# Recognition of RecX by a nanobody

The site addressed here on the regulatory protein RecX, from Spirochaetales, mixes leucine, isoleucine and phenylalanine with charged and amide side chains. A binder must cover the nonpolar groups while leaving their polar neighbours either solvated or hydrogen-bonded. All structures and binding effects described here are computed predictions, not laboratory measurements.

Target sequence: MYSGEPAGSSTTMTVTSVKPGADADLLKIGLSDGSLFFIRLSYLPQTIKGRVSLYISHSSCSNLDLTDEDYRSLSFASECVRVERKALQLINRAEQTRLGLMQKLLHKQYSEQTVKIVLDRLEALLFVDDKRFAKAWIQSRLRHSGSKSASQLVYGLLKRGVDSRIATVLVRELYPPELEKKAIQQFIEKKHLLLDHLTPFELKQILLKAQFSKRAILLYLEDR

Starting nanobody: QVQLVESGGGLVQAGGSLRLSCAASRSLLIYNKVGWYRQAPGKQRELVADIDSDGSANYADSVKGRFTIARDNAKNTAYLQMNSLKPEDTAVYYCNARQPLASDLNLWGQGTQVTVSS

Co-folded model of the target and the binder:
């Protein structure tokens, strides 16, 4: 009688090296199959984080053996580092909102779960800050475009994921009616409006339809 | 794009003090290492001091005890306080900011001249 027992195939994945990375939280982890993970301790669950920390500190006498769940945790943390690297490159090019950065990272097909964890970290570090983005965005628009109403600036910020209260307050602070009235002049020039052929009432209606604030319109008309 | 602008350089008598500032056009928070290098005519650029995001500072032996680096993340500015200046401190001082996780994130300022007369 032949025994049909299959030979056991058990591959225990073991940590074989842990080397410091570019900063204190970043590690290069070598595994028994020759693969490498670049991870942060902060991206690991507490159970495996503690074991990794002990391995580093005291050169534990025993190998660090990984369950399948441990391996998945390392793989997840490794994706978080890749997401973080990409996020930093995007932030370096320009300020980002959380929403805008999330959309760009999801478009690169990173998992939603890793992206959310990385963005939570980057917000906590103030690397991403919607208010800072909004301020920079308003200032850039004012330097490079001169015919937009305050309402159009607020709408632009809302589209980019900035909270409506923040957007409204910042536009009021950085683009008060005294500055907005200058945009009215550029709007008139851009639209080729012939002021000699418009009553003040007709001009006011055109400017209201273009969403200029009542106060900026009043200030503009008073200067004429 | 992030730009670094140095200020505070100039001519000073030996034994005097200067405070260099490095202002960033946007947040310096993403740059783990922010620091100062200097280059005298005909010499290679050398590290003077740097400071990590955790506040750990590192100094060249030639300036240790005389120079202090600080970083103010709220103002997007790094400072180098230079005391007990010597003629050998004369150089162009460059601000540098880098993020090692993303190697293409390595920024330099245009430099500011420091001249120490005897």
């Amino acid at each position: 009688m032949y025994s049909g027992e299959p030979a056991g195939s058990s591959t225990t994945m073991t940590v074989t090296s842990v080397k410091p990375g570019a900063d204190a939280d970043l590690l290069k982890i070598g595994l028994s199959d020759g693969s490498l993970f670049f991870i942060r301790l902060s991206y690991l669950p507490q159970t495996i984080k503690g074991r990794v920390s002990l391995y580093i500190s005291h050169s534990s006498c025993s190998n660090l053996d990984l369950t399948d769940e441990d391996y998945r945790s390392l793989s997840f943390a490794s994706e978080c580092v890749r997401v973080e690297r990409k996020a930093l490159q995007l932030i370096n090019r320009a300020e980002q909102t959380r929403l805008g950065l999330m959309q760009k990272l999801l478009h690169k097909q990173y998992s939603e779960q890793t992206v959310k964890i990385v963005l939570d970290r980057l917000e906590a570090l103030l690397f991403v800050d919607d208010k800072r983005f909004a301020k920079a965005w308003i200032q850039s628009r004012l330097r490079h475009s001169g015919s937009k109403s305050a309402s159009q600036l607020v709408y632009g910020l809302l589209k980019r994921g900035v909270d409506s209260r923040i957007a409204t307050v910042l536009v009021r602070e950085l683009y008060p009616p005294e500055l907005e009235k200058k945009a009215i002049q550029q709007f008139i020039e851009k639209k080729h409006l012939l002021l000699d052929h418009l009553t003040p009432f007709e001009l006011k209606q055109i400017l209201l339809k273009a969403q200029f604030s009542k106060r900026a319109i009043l200030l503009y008309l008073e200067d004429r | 794009q992030v730009q670094l602008v140095e200020s505070g350089g100039g001519l000073v008598q030996a034994g005097g003090s200067l405070r260099l500032s490095c202002a960033a056009s946007r947040s310096l928070l993403i740059y783990n290492k922010v620091g100062w290098y200097r280059q005298a005519p005909g010499k290679q650029r050398e590290l003077v001091a740097d400071i990590d995001s955790d506040g750990s500072a590192n100094y060249a032996d030639s300036v240790k005890g005389r120079f202090t680096i600080a970083r103010d993340n709220a103002k997007n500015t790094a400072y180098l306080q230079m005391n007990s200046l010597k003629p050998e401190d004369t150089a162009v001082y460059y601000c540098n900011a880098r993020q090692p996780l993303a190697s293409d994130l390595n920024l330099w300022g245009q430099g500011t001249q420091v001249t120490v007369s005897s």

Numbering is sequential along each chain and follows no antibody scheme. Initially, the binder's CDR1 loop meets target Ile91, Asn92 and Phe127, while its CDR3 gathers around target Leu88. Each variant is made from the best binder so far, called the template.

## 1. Ser27Pro + Leu101Phe

For Ser27Pro + Leu101Phe, the predicted outcome is a large loss of affinity. In the template, binder Ser27 grazes target Glu95 and Arg132, while binder Leu101 rests against target Glu84, Arg85 and Leu88. The variant cannot be placed reliably. Proline may distort CDR1, or the phenyl ring may fit poorly. The starting design remains the template.

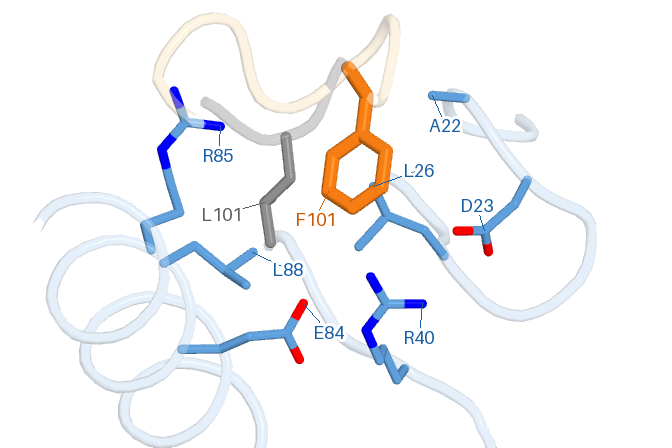
Leu101Phe near target Glu84, Arg85 and Leu88, with the old side chain gray, the new one orange and target residues blue. Throughout, dashed lines are the polar contacts of just the one model drawn; the text goes by what most predictions agree on, which may be fewer bonds.

## 2. Gln99Asn + Ser103Trp

If the binder undergoes Gln99Asn + Ser103Trp, its complex is predicted to form more readily. The shorter amide at 99 still touches target Leu88. Binder Ser103 has no steady partner, whereas tryptophan lies against target Ala22 and Asp23. Binder Ile30 also gains target Leu126, and binder Leu101 loses target Glu84. Surface buried by the indole may help, but neither mutation is tested alone. Both enter the template.

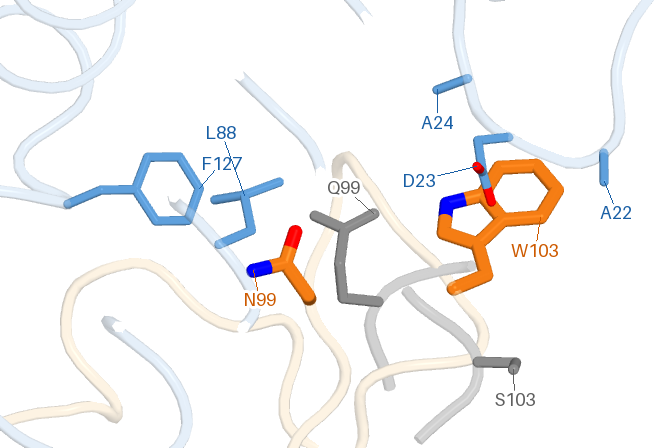
Gln99Asn + Ser103Trp with target Ala22, Asp23 and Leu88.

## 3. Arg26Asn + Asn99Leu

Under Arg26Asn + Asn99Leu, modelled binding is far worse. Binder Arg26 hydrogen-bonds to the backbone of target Ile91 and Asn92 and forms a salt bridge with target Glu95. Asparagine lacks that reach and charge, a plausible cause, although position 99 loses its amide too.

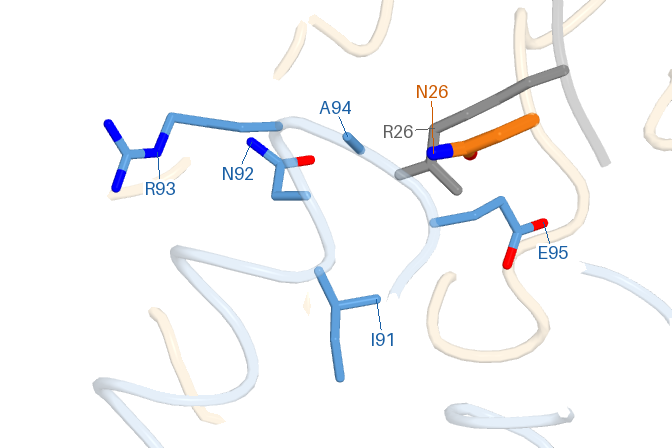
Arg26Asn beside target Ile91, Asn92 and Glu95.

## 4. Ser27Ala + Asp104Glu

Ser27Ala + Asp104Glu brings a large predicted loss of affinity. Binder Ser27 lies against target Arg132 in the template, and binder Asp104 pairs with target Arg85. Glutamate preserves the charge, so its extra length or the missing serine hydroxyl may be responsible.

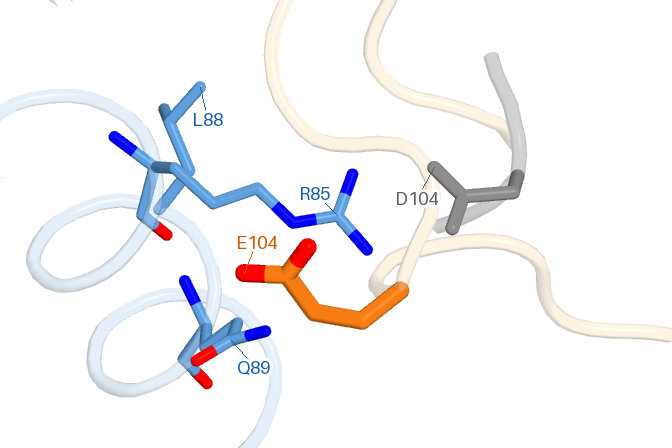
Asp104Glu, overlaid on the template's pose, near target Arg85.

## 5. Asn99Gln + Ala102Pro

With Asn99Gln + Ala102Pro, the complex is expected to form much less readily. Binder Ala102 only brushes target Asp23, Arg85 and Leu88. Since glutamine at 99 is accommodated in the starting design, suspicion falls on proline restricting the CDR3 backbone.

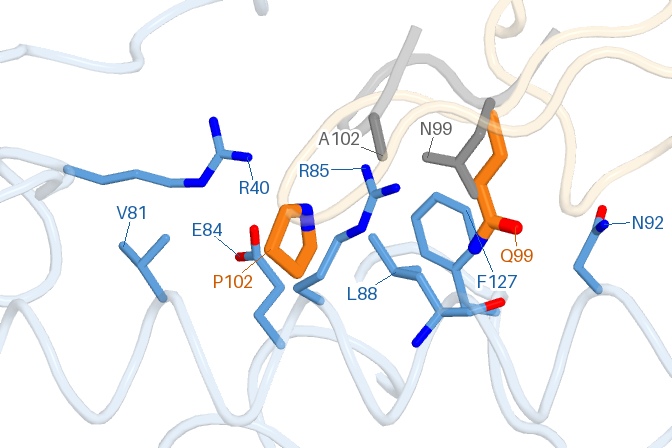
Asn99Gln + Ala102Pro, overlaid on the template's pose, near target Arg85 and Leu88.

## 6. Arg26Ile + Leu101Phe

Under Arg26Ile + Leu101Phe, computed binding is far weaker. Isoleucine cannot reproduce the arginine's polar bonds. In this template, binder Leu101 sits against target Arg40, Leu88 and Phe127, its backbone hydrogen-bonded to that arginine. No dependable model of the variant emerges to show which change matters more.

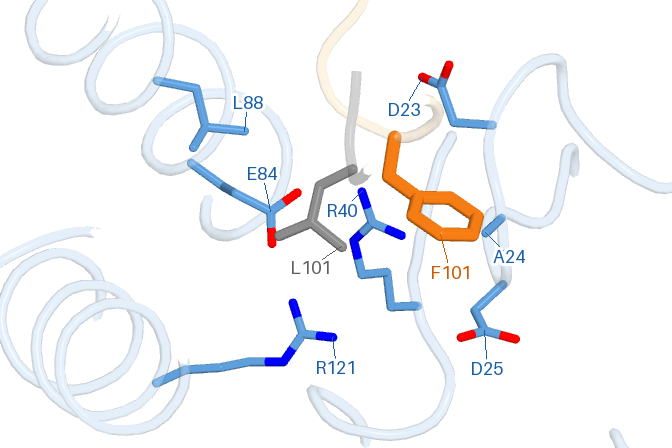
Leu101Phe, overlaid on the template's pose, near target Arg40 and Leu88.

## 7. Pro100Leu + Leu101Phe

For Pro100Leu + Leu101Phe, the prediction is essentially no change in affinity. The binder shifts: position 100 gives up target Phe127 and only skims target Ala22, while the new phenyl ring settles among target Leu26, Val81, Glu84, Arg85 and Leu88. Binder Leu29 gains target Leu126 and Phe127, as binder Tyr31 leaves the latter. Removing proline may free the loop to accommodate the ring, with gains and losses roughly cancelling. The template is retained.

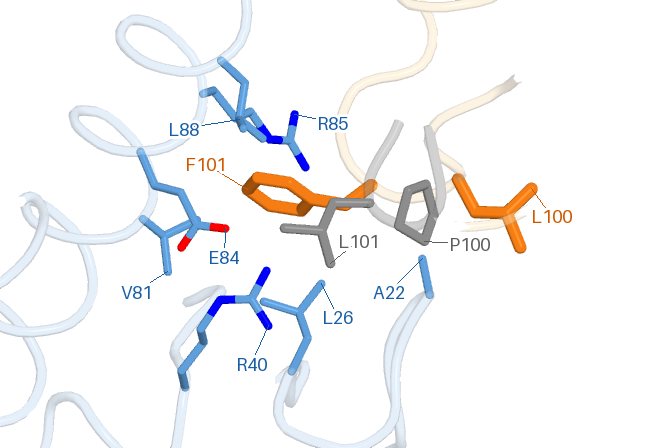
Pro100Leu + Leu101Phe near target Ala22, Val81 and Leu88, with the template overlaid on the new pose.

## 8. Tyr31Lys + Asp104Asn

If the binder undergoes Tyr31Lys + Asp104Asn, the complex is predicted to form far less readily. Binder Tyr31 contacts target Ile91, Phe127 and Arg132, so lysine would replace an aromatic ring with a positive charge beside an arginine. Asparagine at 104 forfeits the salt bridge to target Arg85. Either could explain the loss.

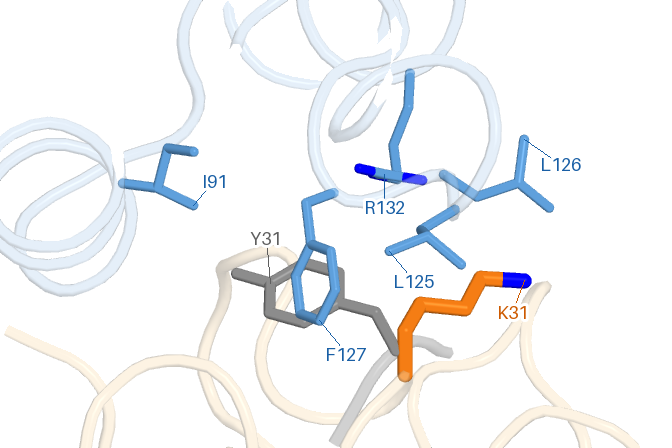
Tyr31Lys beside target Ile91, Phe127 and Arg132.

## 9. Arg26His + Leu101Gln

Under Arg26His + Leu101Gln, predicted binding is much poorer. Histidine, shorter and mostly neutral, is an unlikely substitute in the salt bridge to target Glu95. Glutamine would bring an amide against target Leu88 and Phe127, probably at a cost in desolvation.

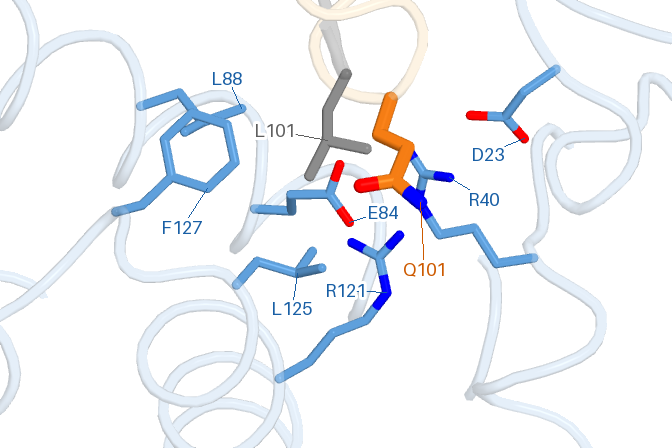
Leu101Gln among target Arg40, Leu88 and Phe127.

## 10. Tyr31Phe + Leu105Met

The computed outcome of Tyr31Phe + Leu105Met is a large loss of affinity. Binder position 31 loses only a hydroxyl, and binder Leu105, which lies along target Arg85, Leu88 and Gln89, gives way to a more flexible nonpolar chain. These contacts do not explain so large an effect.

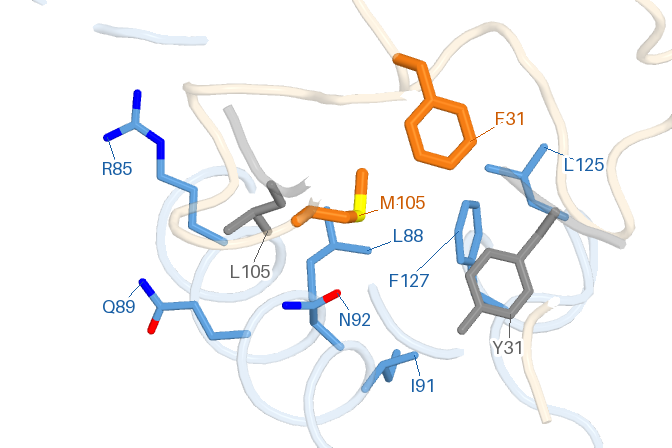
Tyr31Phe + Leu105Met with target Leu88, Gln89 and Phe127.

## 11. Asn99Gln + Leu101Tyr

Given Asn99Gln + Leu101Tyr, the complex is expected to form far less readily. Both mutations enlarge side chains that touch target Leu88, and tyrosine adds a hydroxyl needing a partner. Crowding is possible, but the variant has no trustworthy placement to confirm it.

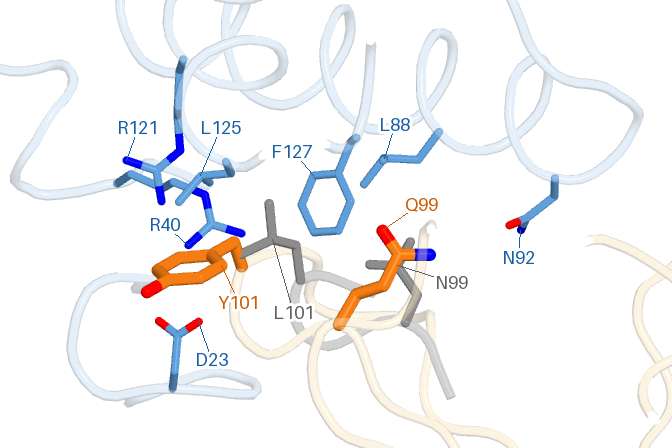
Asn99Gln + Leu101Tyr near target Arg40, Leu88 and Phe127.

## 12. Tyr31Ala + Trp103Thr

Under Tyr31Ala + Trp103Thr, modelled binding deteriorates sharply. The binder loses one aromatic side chain that covers target Ile91 and Phe127, and another that covers target Ala22 and Asp23. The small replacements presumably bury much less surface.

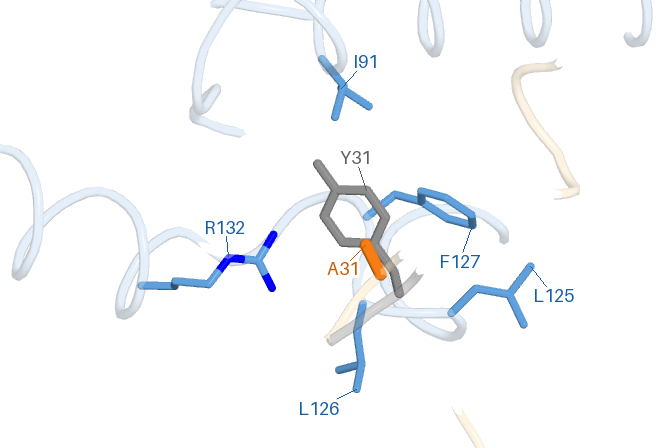
Tyr31Ala, overlaid on the template's pose, near target Ile91 and Phe127.

## 13. Asn99Ile + Trp103Ser

For Asn99Ile + Trp103Ser, the predicted outcome is a steep loss of affinity. A branched hydrocarbon replaces the binder's amide beside target Leu88, and the indole against target Ala22 and Asp23 disappears. This variant alone cannot separate the two effects.

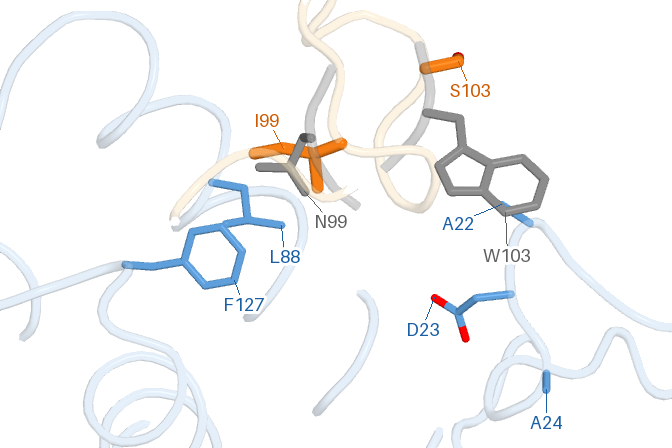
Asn99Ile + Trp103Ser with target Ala22, Asp23 and Leu88.

## 14. Asp54Lys + Trp103Ser

If the binder undergoes Asp54Lys + Trp103Ser, its complex is predicted to form more readily. Binder Ser103 hydrogen-bonds to target Asp23 through both backbone and side chain, replacing the indole's packing. Binder position 54, in CDR2, has no steady target contact before or after, so contacts cannot explain any contribution from its charge reversal. Serine's compatibility here suggests that Asn99Ile is the liability in variant 13. Both mutations are kept.

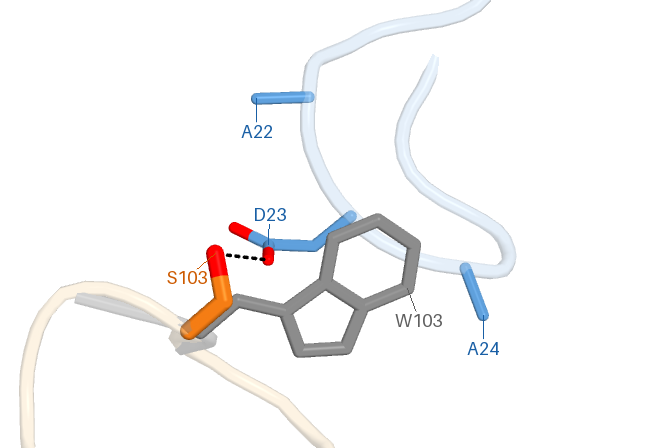
Trp103Ser beside target Ala22, Asp23 and Ala24.

## The resulting interface

Variant 14 is the best design overall, with a confidently modelled interface and far better predicted binding than the start. Because position 103 returns to serine, the net change is Asp54Lys + Gln99Asn.

Final sequence: QVQLVESGGGLVQAGGSLRLSCAASRSLLIYNKVGWYRQAPGKQRELVADIDSKGSANYADSVKGRFTIARDNAKNTAYLQMNSLKPEDTAVYYCNARNPLASDLNLWGQGTQVTVSS

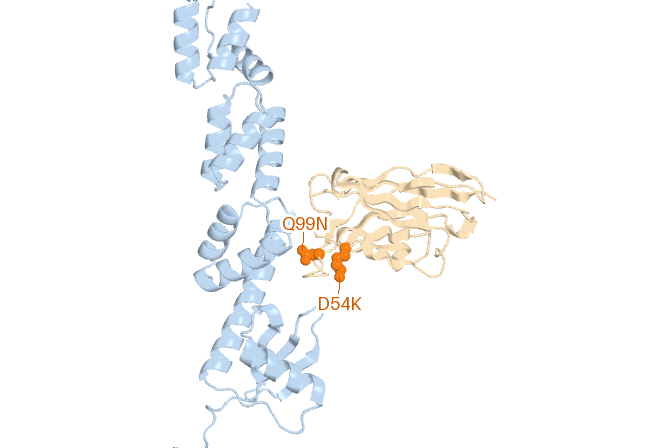
The final complex, with the target pale blue, the binder pale orange and side chains differing from the start as orange spheres.

In the binder's CDR1, the predictions favor arginine at 26 to reach target Glu95 and the nearby backbone, serine at 27 against target Arg132, and Ile30 and Tyr31 to cover target Leu126 and Phe127. In CDR3, they favor a short amide at 99, proline at 100 and leucines at 101 and 105 around target Leu88 and Phe127. Polar partners flank this patch: serine at 103 for target Asp23 and aspartate at 104 for target Arg85.

The predictions disfavor variants that replace binder Arg26, Tyr31 or Asp104, or that introduce proline at 27 or 102, an aliphatic residue at 99 or a polar one at 101. Phenylalanine at 101 is tolerated only alongside Pro100Leu. Because the mutations come in pairs, each preference is an inference, but together they point to closely fitted nonpolar side chains bordered by polar groups of matching length and charge.